The starting design is an antibody Fv with no settled position on its target, eukaryotic translation initiation factor 3 subunit M (eif3m) of Schizosaccharomyces pombe. All structures and binding outcomes here are computed predictions, not measurements.

Target: DDEQSFAFLLEAVKMDNSTADEAVRELVQRAVNSPKYFFFDDIVTLPPVQQLEQSTLQLLGILSGGMTDDYVSWVAENHAHCQHQKFDEDAIARKMKLLTIASLATQAPNNTLSYGDVAKSLKIDENEVELWIIDVIRAGLVEGRMSQLTKTLSIHRSSY

Starting design: VH: EVTLKESGPALVKPTQTLTLTCTFSGFSLSTRGVGVGWIRQPPGKALEWLANIYWNDDKYYNPSLKNRLTISKDTSKNQVVLTMTNMDPVDTATYYCARIYYGSYFDYWGQGTMVTVSS VL: DIQMTQSPSSLSASVGDRVTITCLASQSISSYLAWYQQKPGKAPKLLIYAASSLQSGVPSRFSGSGSGTDYTLTISSLQPEDFATYYCQQSWSTPRTFGGGTKVEIK

Folding the sequences together gives this model.
Amino acid sequence: DDEQSFAFLLEAVKMDNSTADEAVRELVQRAVNSPKYFFFDDIVTLPPVQQLEQSTLQLLGILSGGMTDDYVSWVAENHAHCQHQKFDEDAIARKMKLLTIASLATQAPNNTLSYGDVAKSLKIDENEVELWIIDVIRAGLVEGRMSQLTKTLSIHRSSY
Amino acid sequence: EVTLKESGPALVKPTQTLTLTCTFSGFSLSTRGVGVGWIRQPPGKALEWLANIYWNDDKYYNPSLKNRLTISKDTSKNQVVLTMTNMDPVDTATYYCARIYYGSYFDYWGQGTMVTVSS
Amino acid sequence: DIQMTQSPSSLSASVGDRVTITCLASQSISSYLAWYQQKPGKAPKLLIYAASSLQSGVPSRFSGSGSGTDYTLTISSLQPEDFATYYCQQSWSTPRTFGGGTKVEIK
Repeated sequence: DDEQSFAFLLEAVKMDNSTADEAVRELVQRAVNSPKYFFFDDIVTLPPVQQLEQSTLQLLGILSGGMTDDYVSWVAENHAHCQHQKFDEDAIARKMKLLTIASLATQAPNNTLSYGDVAKSLKIDENEVELWIIDVIRAGLVEGRMSQLTKTLSIHRSSY
Repeated sequence: EVTLKESGPALVKPTQTLTLTCTFSGFSLSTRGVGVGWIRQPPGKALEWLANIYWNDDKYYNPSLKNRLTISKDTSKNQVVLTMTNMDPVDTATYYCARIYYGSYFDYWGQGTMVTVSS
Repeated sequence: DIQMTQSPSSLSASVGDRVTITCLASQSISSYLAWYQQKPGKAPKLLIYAASSLQSGVPSRFSGSGSGTDYTLTISSLQPEDFATYYCQQSWSTPRTFGGGTKVEIK
């Protein structure tokens, strides 16, 4: 399946620093577009990946440590690059929202993240927040308990 | 209240370098997602985008002018500086700085400064 | 470069009229479009962003619509303060490009 072929491609590029440019670009394209891949430190540090275009390296940096605002600024200047590289802007935008919630959860004081802070950070209506939190939990990035009464997420674990 | 103000010379001779400073208040370039752009408008003509700079120091230039433009910021002074080399009479225009917020829209503009290039 | 073609280049209208201004992009810009109002001797003022979203403080008589390559600014009931030049601007691709403007005049 696609997950197994991605894993084989990632291991091949890890094992051979002289991997052909086409394979490196395929790896990056599949990783950025994948709804299931979240940990970009493994990709951005690879020597053949470091030889890619500055715009691609900026995106990988955002995926490895940035938030939604970083992506929105970047994509606003890079729509044509995404089209050329076949990066799915909507898939990446969704991934960035999940990663942003995970980052907020890691930093949340008293392990409590308010829906208001999430809505502000993602630039969404507060009534949409629970759907995004469900998705970030299903992605395995955060464990916690939601409360509609207090409009908060009580964080048990954040892996991001 | 968000404000921006352009400052620089009103008259520049051909071949000289133009330096414009945008001084702003009511926001900071330390705020994630915020940027400042420069746009010019020749008398009676349409607007032309020049350059953007973002809070994280990412910079973007109009490709037709890329070799002539440099944009920089000083976050502590709330300033953005645009430098344009080798000025020509066709560069005569009103130069505006404007705030970029979320999605590259210019939501607040300075009043503009008229720059005339002539000998 | 994405060319933005506005029409009409000018129009005359009376207070109370419904006014429409169109903006045609040379390729799809996926609703990455803004509308600005500019009065003589003044800086542009943002009216509409993301094709249809009304900027804070802008009267509700202004609305934007469209998708793909075709976009429209509508003023539902023209007021005296609305006589100005209007510009569209795409933010899909570098360089950002503006339309040539539509001058709305009294008459």

Residues are numbered sequentially along each chain, and binder residues are marked heavy or light. Each candidate is compared with its parent, the best design so far.

## Candidate 1: heavy D58K, light W92Y

Heavy D58K reverses a charge in CDR-H2, and light W92Y puts a smaller aromatic in CDR-L3. Without a settled pose, neither old residue has reliable contacts. If this pair is introduced, the predicted verdict for binding is essentially no change. The pose remains uncertain, and the parent stays.

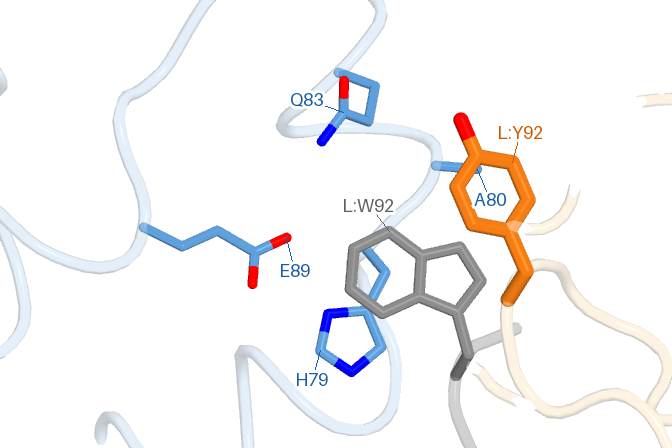
Light W92Y, with the old side chain gray, the new one orange, and target H79, A80, Q83 and E89 blue. Each close-up shows one of several predicted models, with close polar atoms joined by dashes; the text counts only contacts that most of the models share.

## Candidate 2: light W92Y, T94H

What is modeled here is light W92Y with light T94H, which replaces a small hydroxyl side chain in CDR-L3 with an imidazole ring. The pair probably impairs predicted binding. No dependable pose emerges to explain why, and the parent is kept.

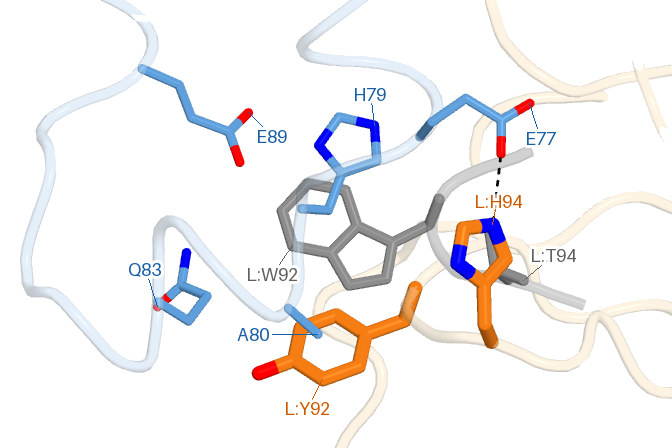
Light W92Y and T94H with target E77, H79, A80, Q83 and E89.

## Candidate 3: light Y32R

Light Y32R exchanges a CDR-L1 aromatic, whose partners are undefined, for a flexible cation. As a result, predicted affinity decreases. The binder still has no settled position, so contacts cannot explain the loss, and the tyrosine stays.

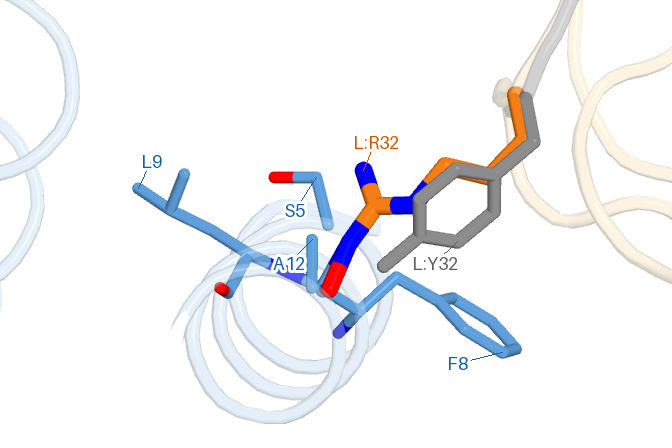
Light Y32R with target S5, F8, L9 and A12, the old binder laid onto the new pose.

## Candidate 4: heavy T31D, light W92Y, T94H

Heavy T31D adds a negative charge to CDR-H1 of the unsettled parent, alongside light W92Y and T94H. Predicted binding strength for this variant seems far higher than for the parent, and all three mutations are carried forward.

The Fv now settles on a largely helical patch. Light Y92 lies against target H79, A80 and Q83, and its backbone hydrogen-bonds to that of A80. Light H94 touches target E77 and hydrogen-bonds to it. Heavy T31D is the only difference from candidate 2, so it matters in this combination, yet it makes no lasting target contact that would explain its effect.

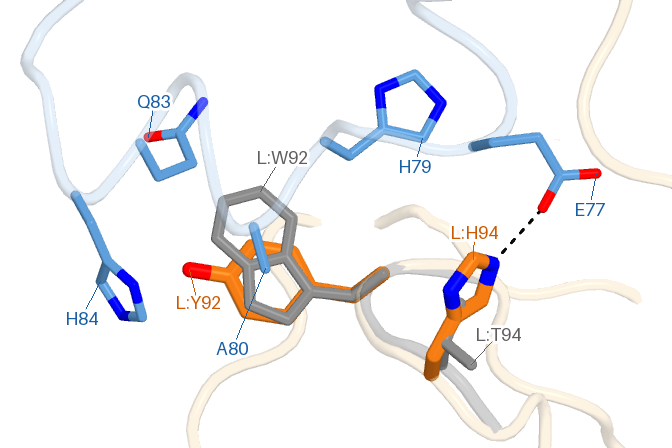
Light W92Y and T94H with target E77, H79, A80, Q83 and H84, the old binder laid onto the new pose.

## Candidate 5: heavy R32M, W55R

Heavy R32M removes a CDR-H1 arginine that forms salt bridges with target D69 and D70 and a backbone hydrogen bond with target K123. Heavy W55R replaces a CDR-H2 indole that rests on the same aspartates and hydrogen-bonds to target S73.

When these mutations are modeled, the complex is greatly destabilized and loses its defined pose. The acidic patch probably needs the existing cation, the broad ring, or both, and a new arginine at heavy 55 does not compensate. Neither mutation is kept.

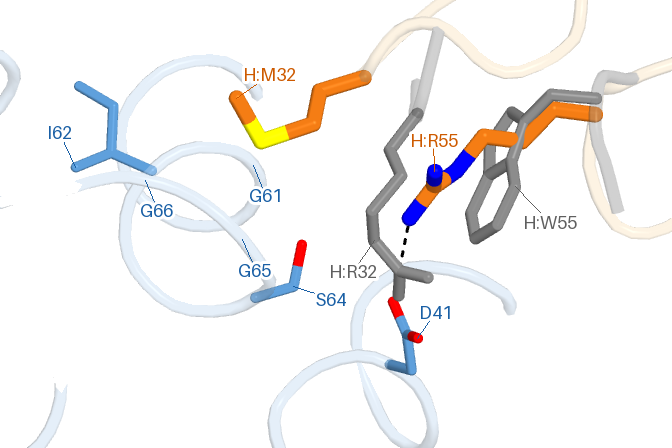
Heavy R32M and W55R with target D41, G61, I62, S64, G65 and G66, the old binder laid onto the new pose.

## Candidate 6: heavy D31T, light A50K, H94T

Heavy D31T and light H94T restore starting residues, while light A50K adds a cation to CDR-L2. Of the old residues, only light H94 steadily engages the target, at E77. If I had to sum up the prediction in a phrase, it would be slightly better. This becomes the parent.

Light T94 only grazes target E77, and neither heavy T31 nor light K50 holds a contact. The contacts do not explain the gain, but the pose evidently survives here without heavy D31 or light H94.

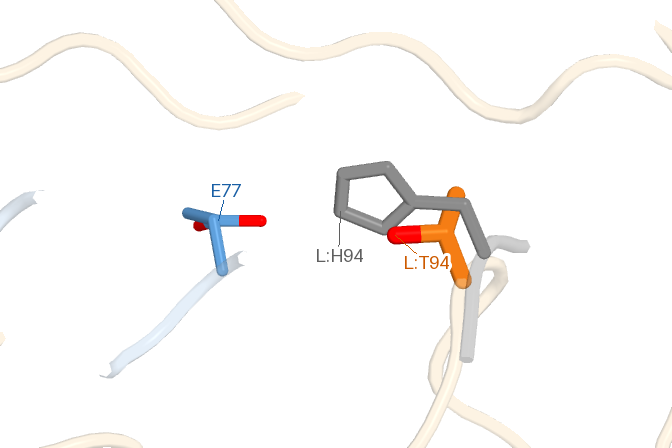
Light H94T with target E77.

## Candidate 7: heavy I100L, light K50A

Heavy I100L shifts a side-chain branch in CDR-H3, and light K50A removes the new lysine. Neither old residue consistently touches the target. If both mutations are introduced, the computed verdict is about the same binding, so the parent stays. The replacements make no steady contact either, suggesting some tolerance at both positions.

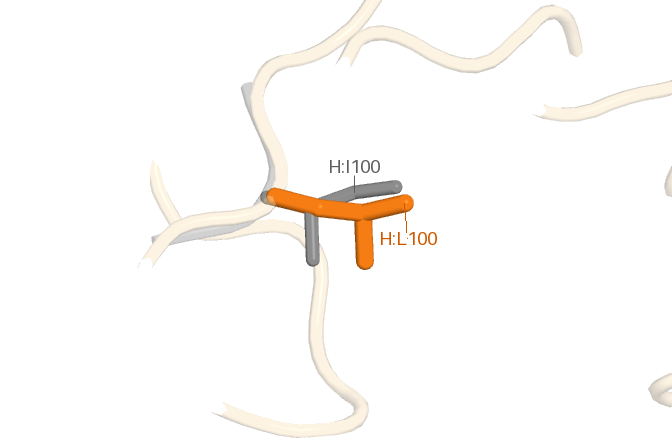
Heavy I100L, with no target residue close enough to draw.

## Candidate 8: light K50A, S91H

Light K50A now accompanies light S91H, which enlarges a CDR-L3 serine that brushes target A76 and H79. In the model, this pair appears to impair binding severely, and it is dropped. No reliable pose remains. Since light K50A is tolerated in candidate 7, the histidine is the likelier cause, perhaps because its ring lacks room.

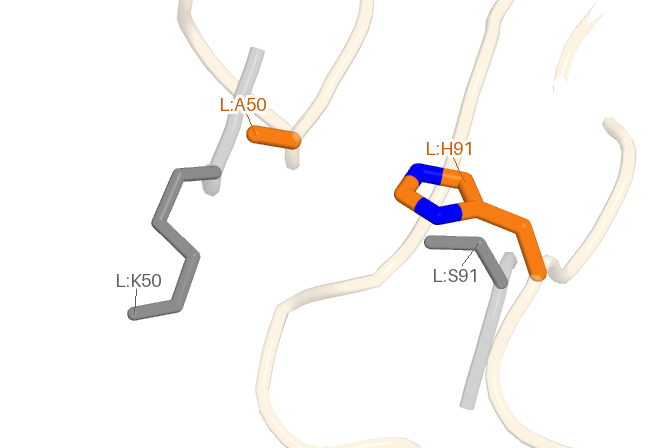
Light S91H and K50A, with no target residue close enough to draw.

## Candidate 9: heavy N52H, light K50A

Heavy N52H replaces a CDR-H2 amide that hydrogen-bonds to target E77, again alongside light K50A. As a result of these mutations, expected affinity falls sharply, and the parent stays. The pose becomes uncertain. Histidine can donate hydrogen bonds too, but its bulk and geometry may not fit where asparagine meets the glutamate.

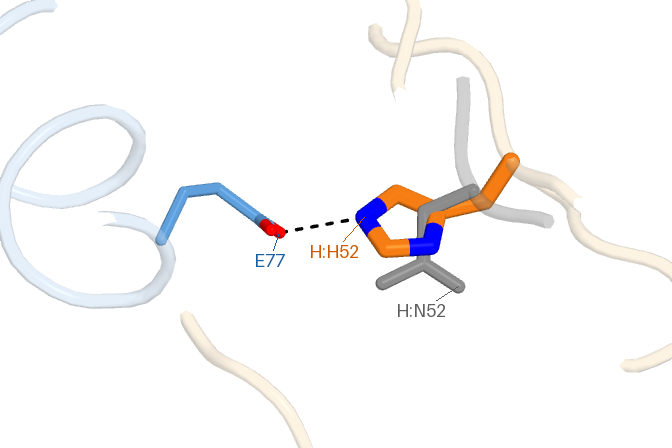
Heavy N52H with target E77.

## Candidate 10: light S30R, K50A

Light S30R lengthens a CDR-L1 residue that just reaches target Q83, and comes with light K50A. Modeled binding strength for this variant seems lower than for the parent, which is retained.

Light R30 lies against target Q83 and hydrogen-bonds to it, but light Y92 loses its own packing there. The arginine may be displacing a more useful contact, although its effect is not isolated.

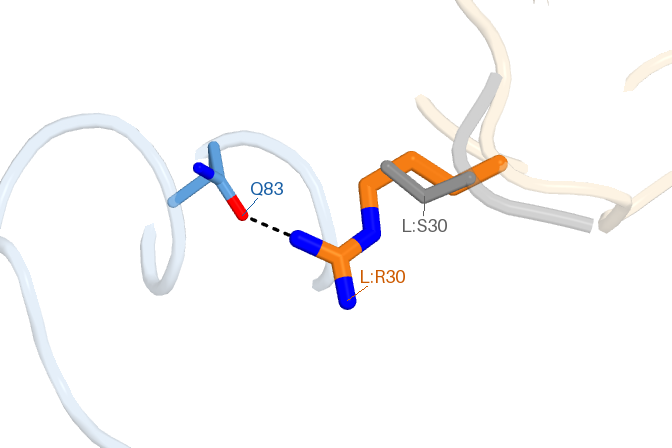
Light S30R with target Q83.

## Candidate 11: heavy S104N, light K50A

Heavy S104N, paired with light K50A, alters a CDR-H3 serine that hydrogen-bonds to target H79 and the backbone of target A76. When the pair is modeled, the complex is strongly destabilized, and the parent stays.

Heavy N104 rests against target A76 but makes neither bond. A short hydroxyl probably fits this spot in a way that the longer amide cannot.

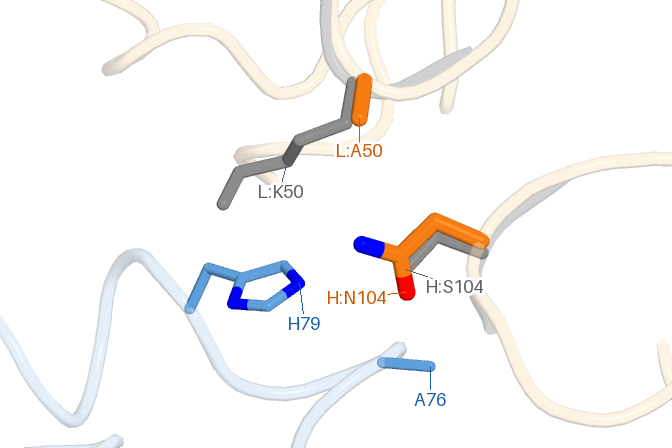
Heavy S104N and light K50A with target A76 and H79.

## Candidate 12: heavy T31D, light S30Y

Heavy T31D returns an acid to a position without steady contacts, and light S30Y puts a ring where serine skims target Q83. Summed up in a word, the prediction is better. Both mutations enter the parent.

Light Y30 packs against target Q83, plausibly offering the glutamine a broad, flat surface. Heavy D31 still has no regular partner. This comparison alone cannot divide the credit.

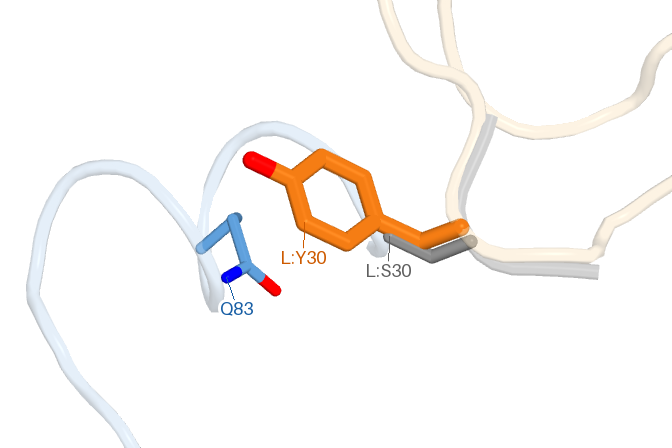
Light S30Y with target Q83.

## Candidate 13: light Y30S

Light Y30S removes the ring lying against target Q83 while leaving heavy D31 in place. If it is introduced, the predicted verdict is impairment, so the tyrosine stays.

Light S30 hydrogen-bonds to target Q83, but this apparently does not replace aromatic packing. As a single mutation, it shows that light Y30 itself contributes.

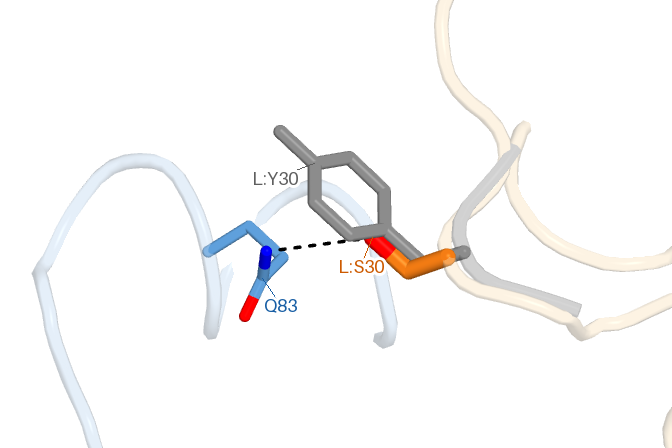
Light Y30S with target Q83.

## Candidate 14: heavy Y102L, G103Y

Heavy Y102L and G103Y move a tyrosine one step along CDR-H3. In the parent, heavy Y102 sits against target V72 and K123, and heavy G103 lightly touches target A76. The modeled shift appears to impair binding and is not kept.

Heavy L102 only grazes the old partners, and heavy Y103 gains little on target A76. Heavy Y101 picks up packing on target K123, while light Y32 loses its hydrogen bond to target H79. The ring seems better placed at heavy 102, though losing the flexible glycine may also matter.

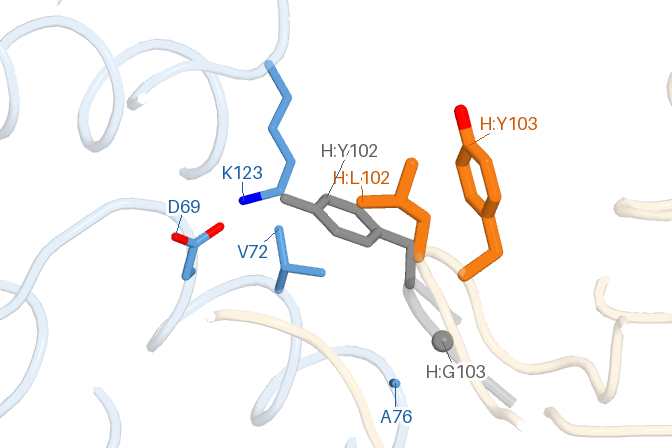
Heavy Y102L and G103Y with target D69, V72, A76 and K123.

## Candidate 15: light Y30R, K50A, T94H

Light Y30R replaces the ring on target Q83, light K50A removes a lysine without steady partners, and light T94H enlarges a residue at the edge of target E77. As a result, computed affinity decreases, and the parent stays.

Light R30 packs and hydrogen-bonds with target Q83, as light H94 does with target E77, including a bond to its backbone. Heavy R32 gains contact with target M67, and heavy Y102 with target D69. These additions do not explain the decline. Losing light Y30 is a plausible cause, consistent with candidate 13.

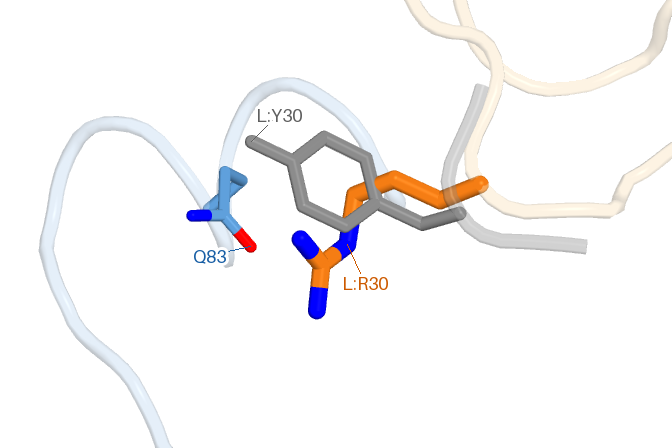
Light Y30R with target Q83.

## What the predictions favor

The best design is candidate 12, predicted to bind far better than the start and with a well-defined interface. It carries heavy T31D and light S30Y, A50K and W92Y.

Final design: VH: EVTLKESGPALVKPTQTLTLTCTFSGFSLSDRGVGVGWIRQPPGKALEWLANIYWNDDKYYNPSLKNRLTISKDTSKNQVVLTMTNMDPVDTATYYCARIYYGSYFDYWGQGTMVTVSS VL: DIQMTQSPSSLSASVGDRVTITCLASQSIYSYLAWYQQKPGKAPKLLIYKASSLQSGVPSRFSGSGSGTDYTLTISSLQPEDFATYYCQQSYSTPRTFGGGTKVEIK

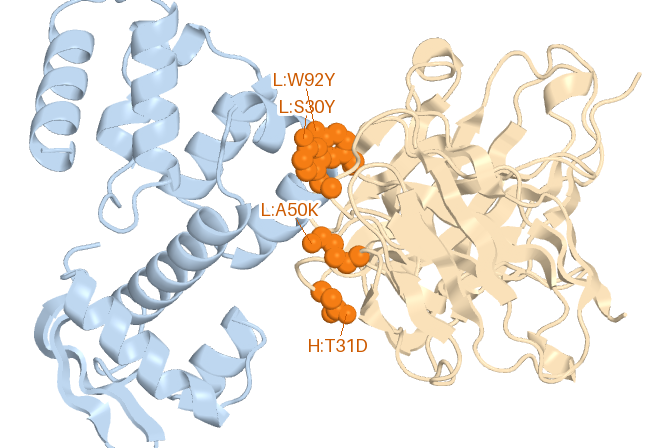
The final complex, with the target pale blue, the binder pale orange, and side chains that differ from the start as orange spheres.

Against the target's acidic residues, the predictions favor cations and hydrogen-bond donors flanked by rings. Heavy R32 forms salt bridges with target D69 and D70, while heavy W55 covers both and bonds to target S73. Target E77 receives hydrogen bonds from heavy N52 and Y54, packing from heavy Y54 and Y60, and a salt bridge from light R96. Of that group, only heavy N52 is tested by mutation.

Elsewhere, they favor tyrosines: light Y92 on target H79, A80 and Q83, light Y30 on target Q83, light Y32 bonding to target H79 and E89, and heavy Y102 on target V72 and K123. Near target A76, small side chains seem preferred, particularly serine at heavy 104 and light 91. Heavy D31 and light K50 have no steady contact to imitate.

The predictions argue against enlarging heavy 52, heavy 104 or light 91, replacing heavy R32 and W55 together, moving the ring off heavy 102, or putting arginine at light 30 or 32, although most of this evidence comes from combined mutations. Extra hydrogen bonds alone do not ensure better predicted binding, especially when they cost aromatic packing.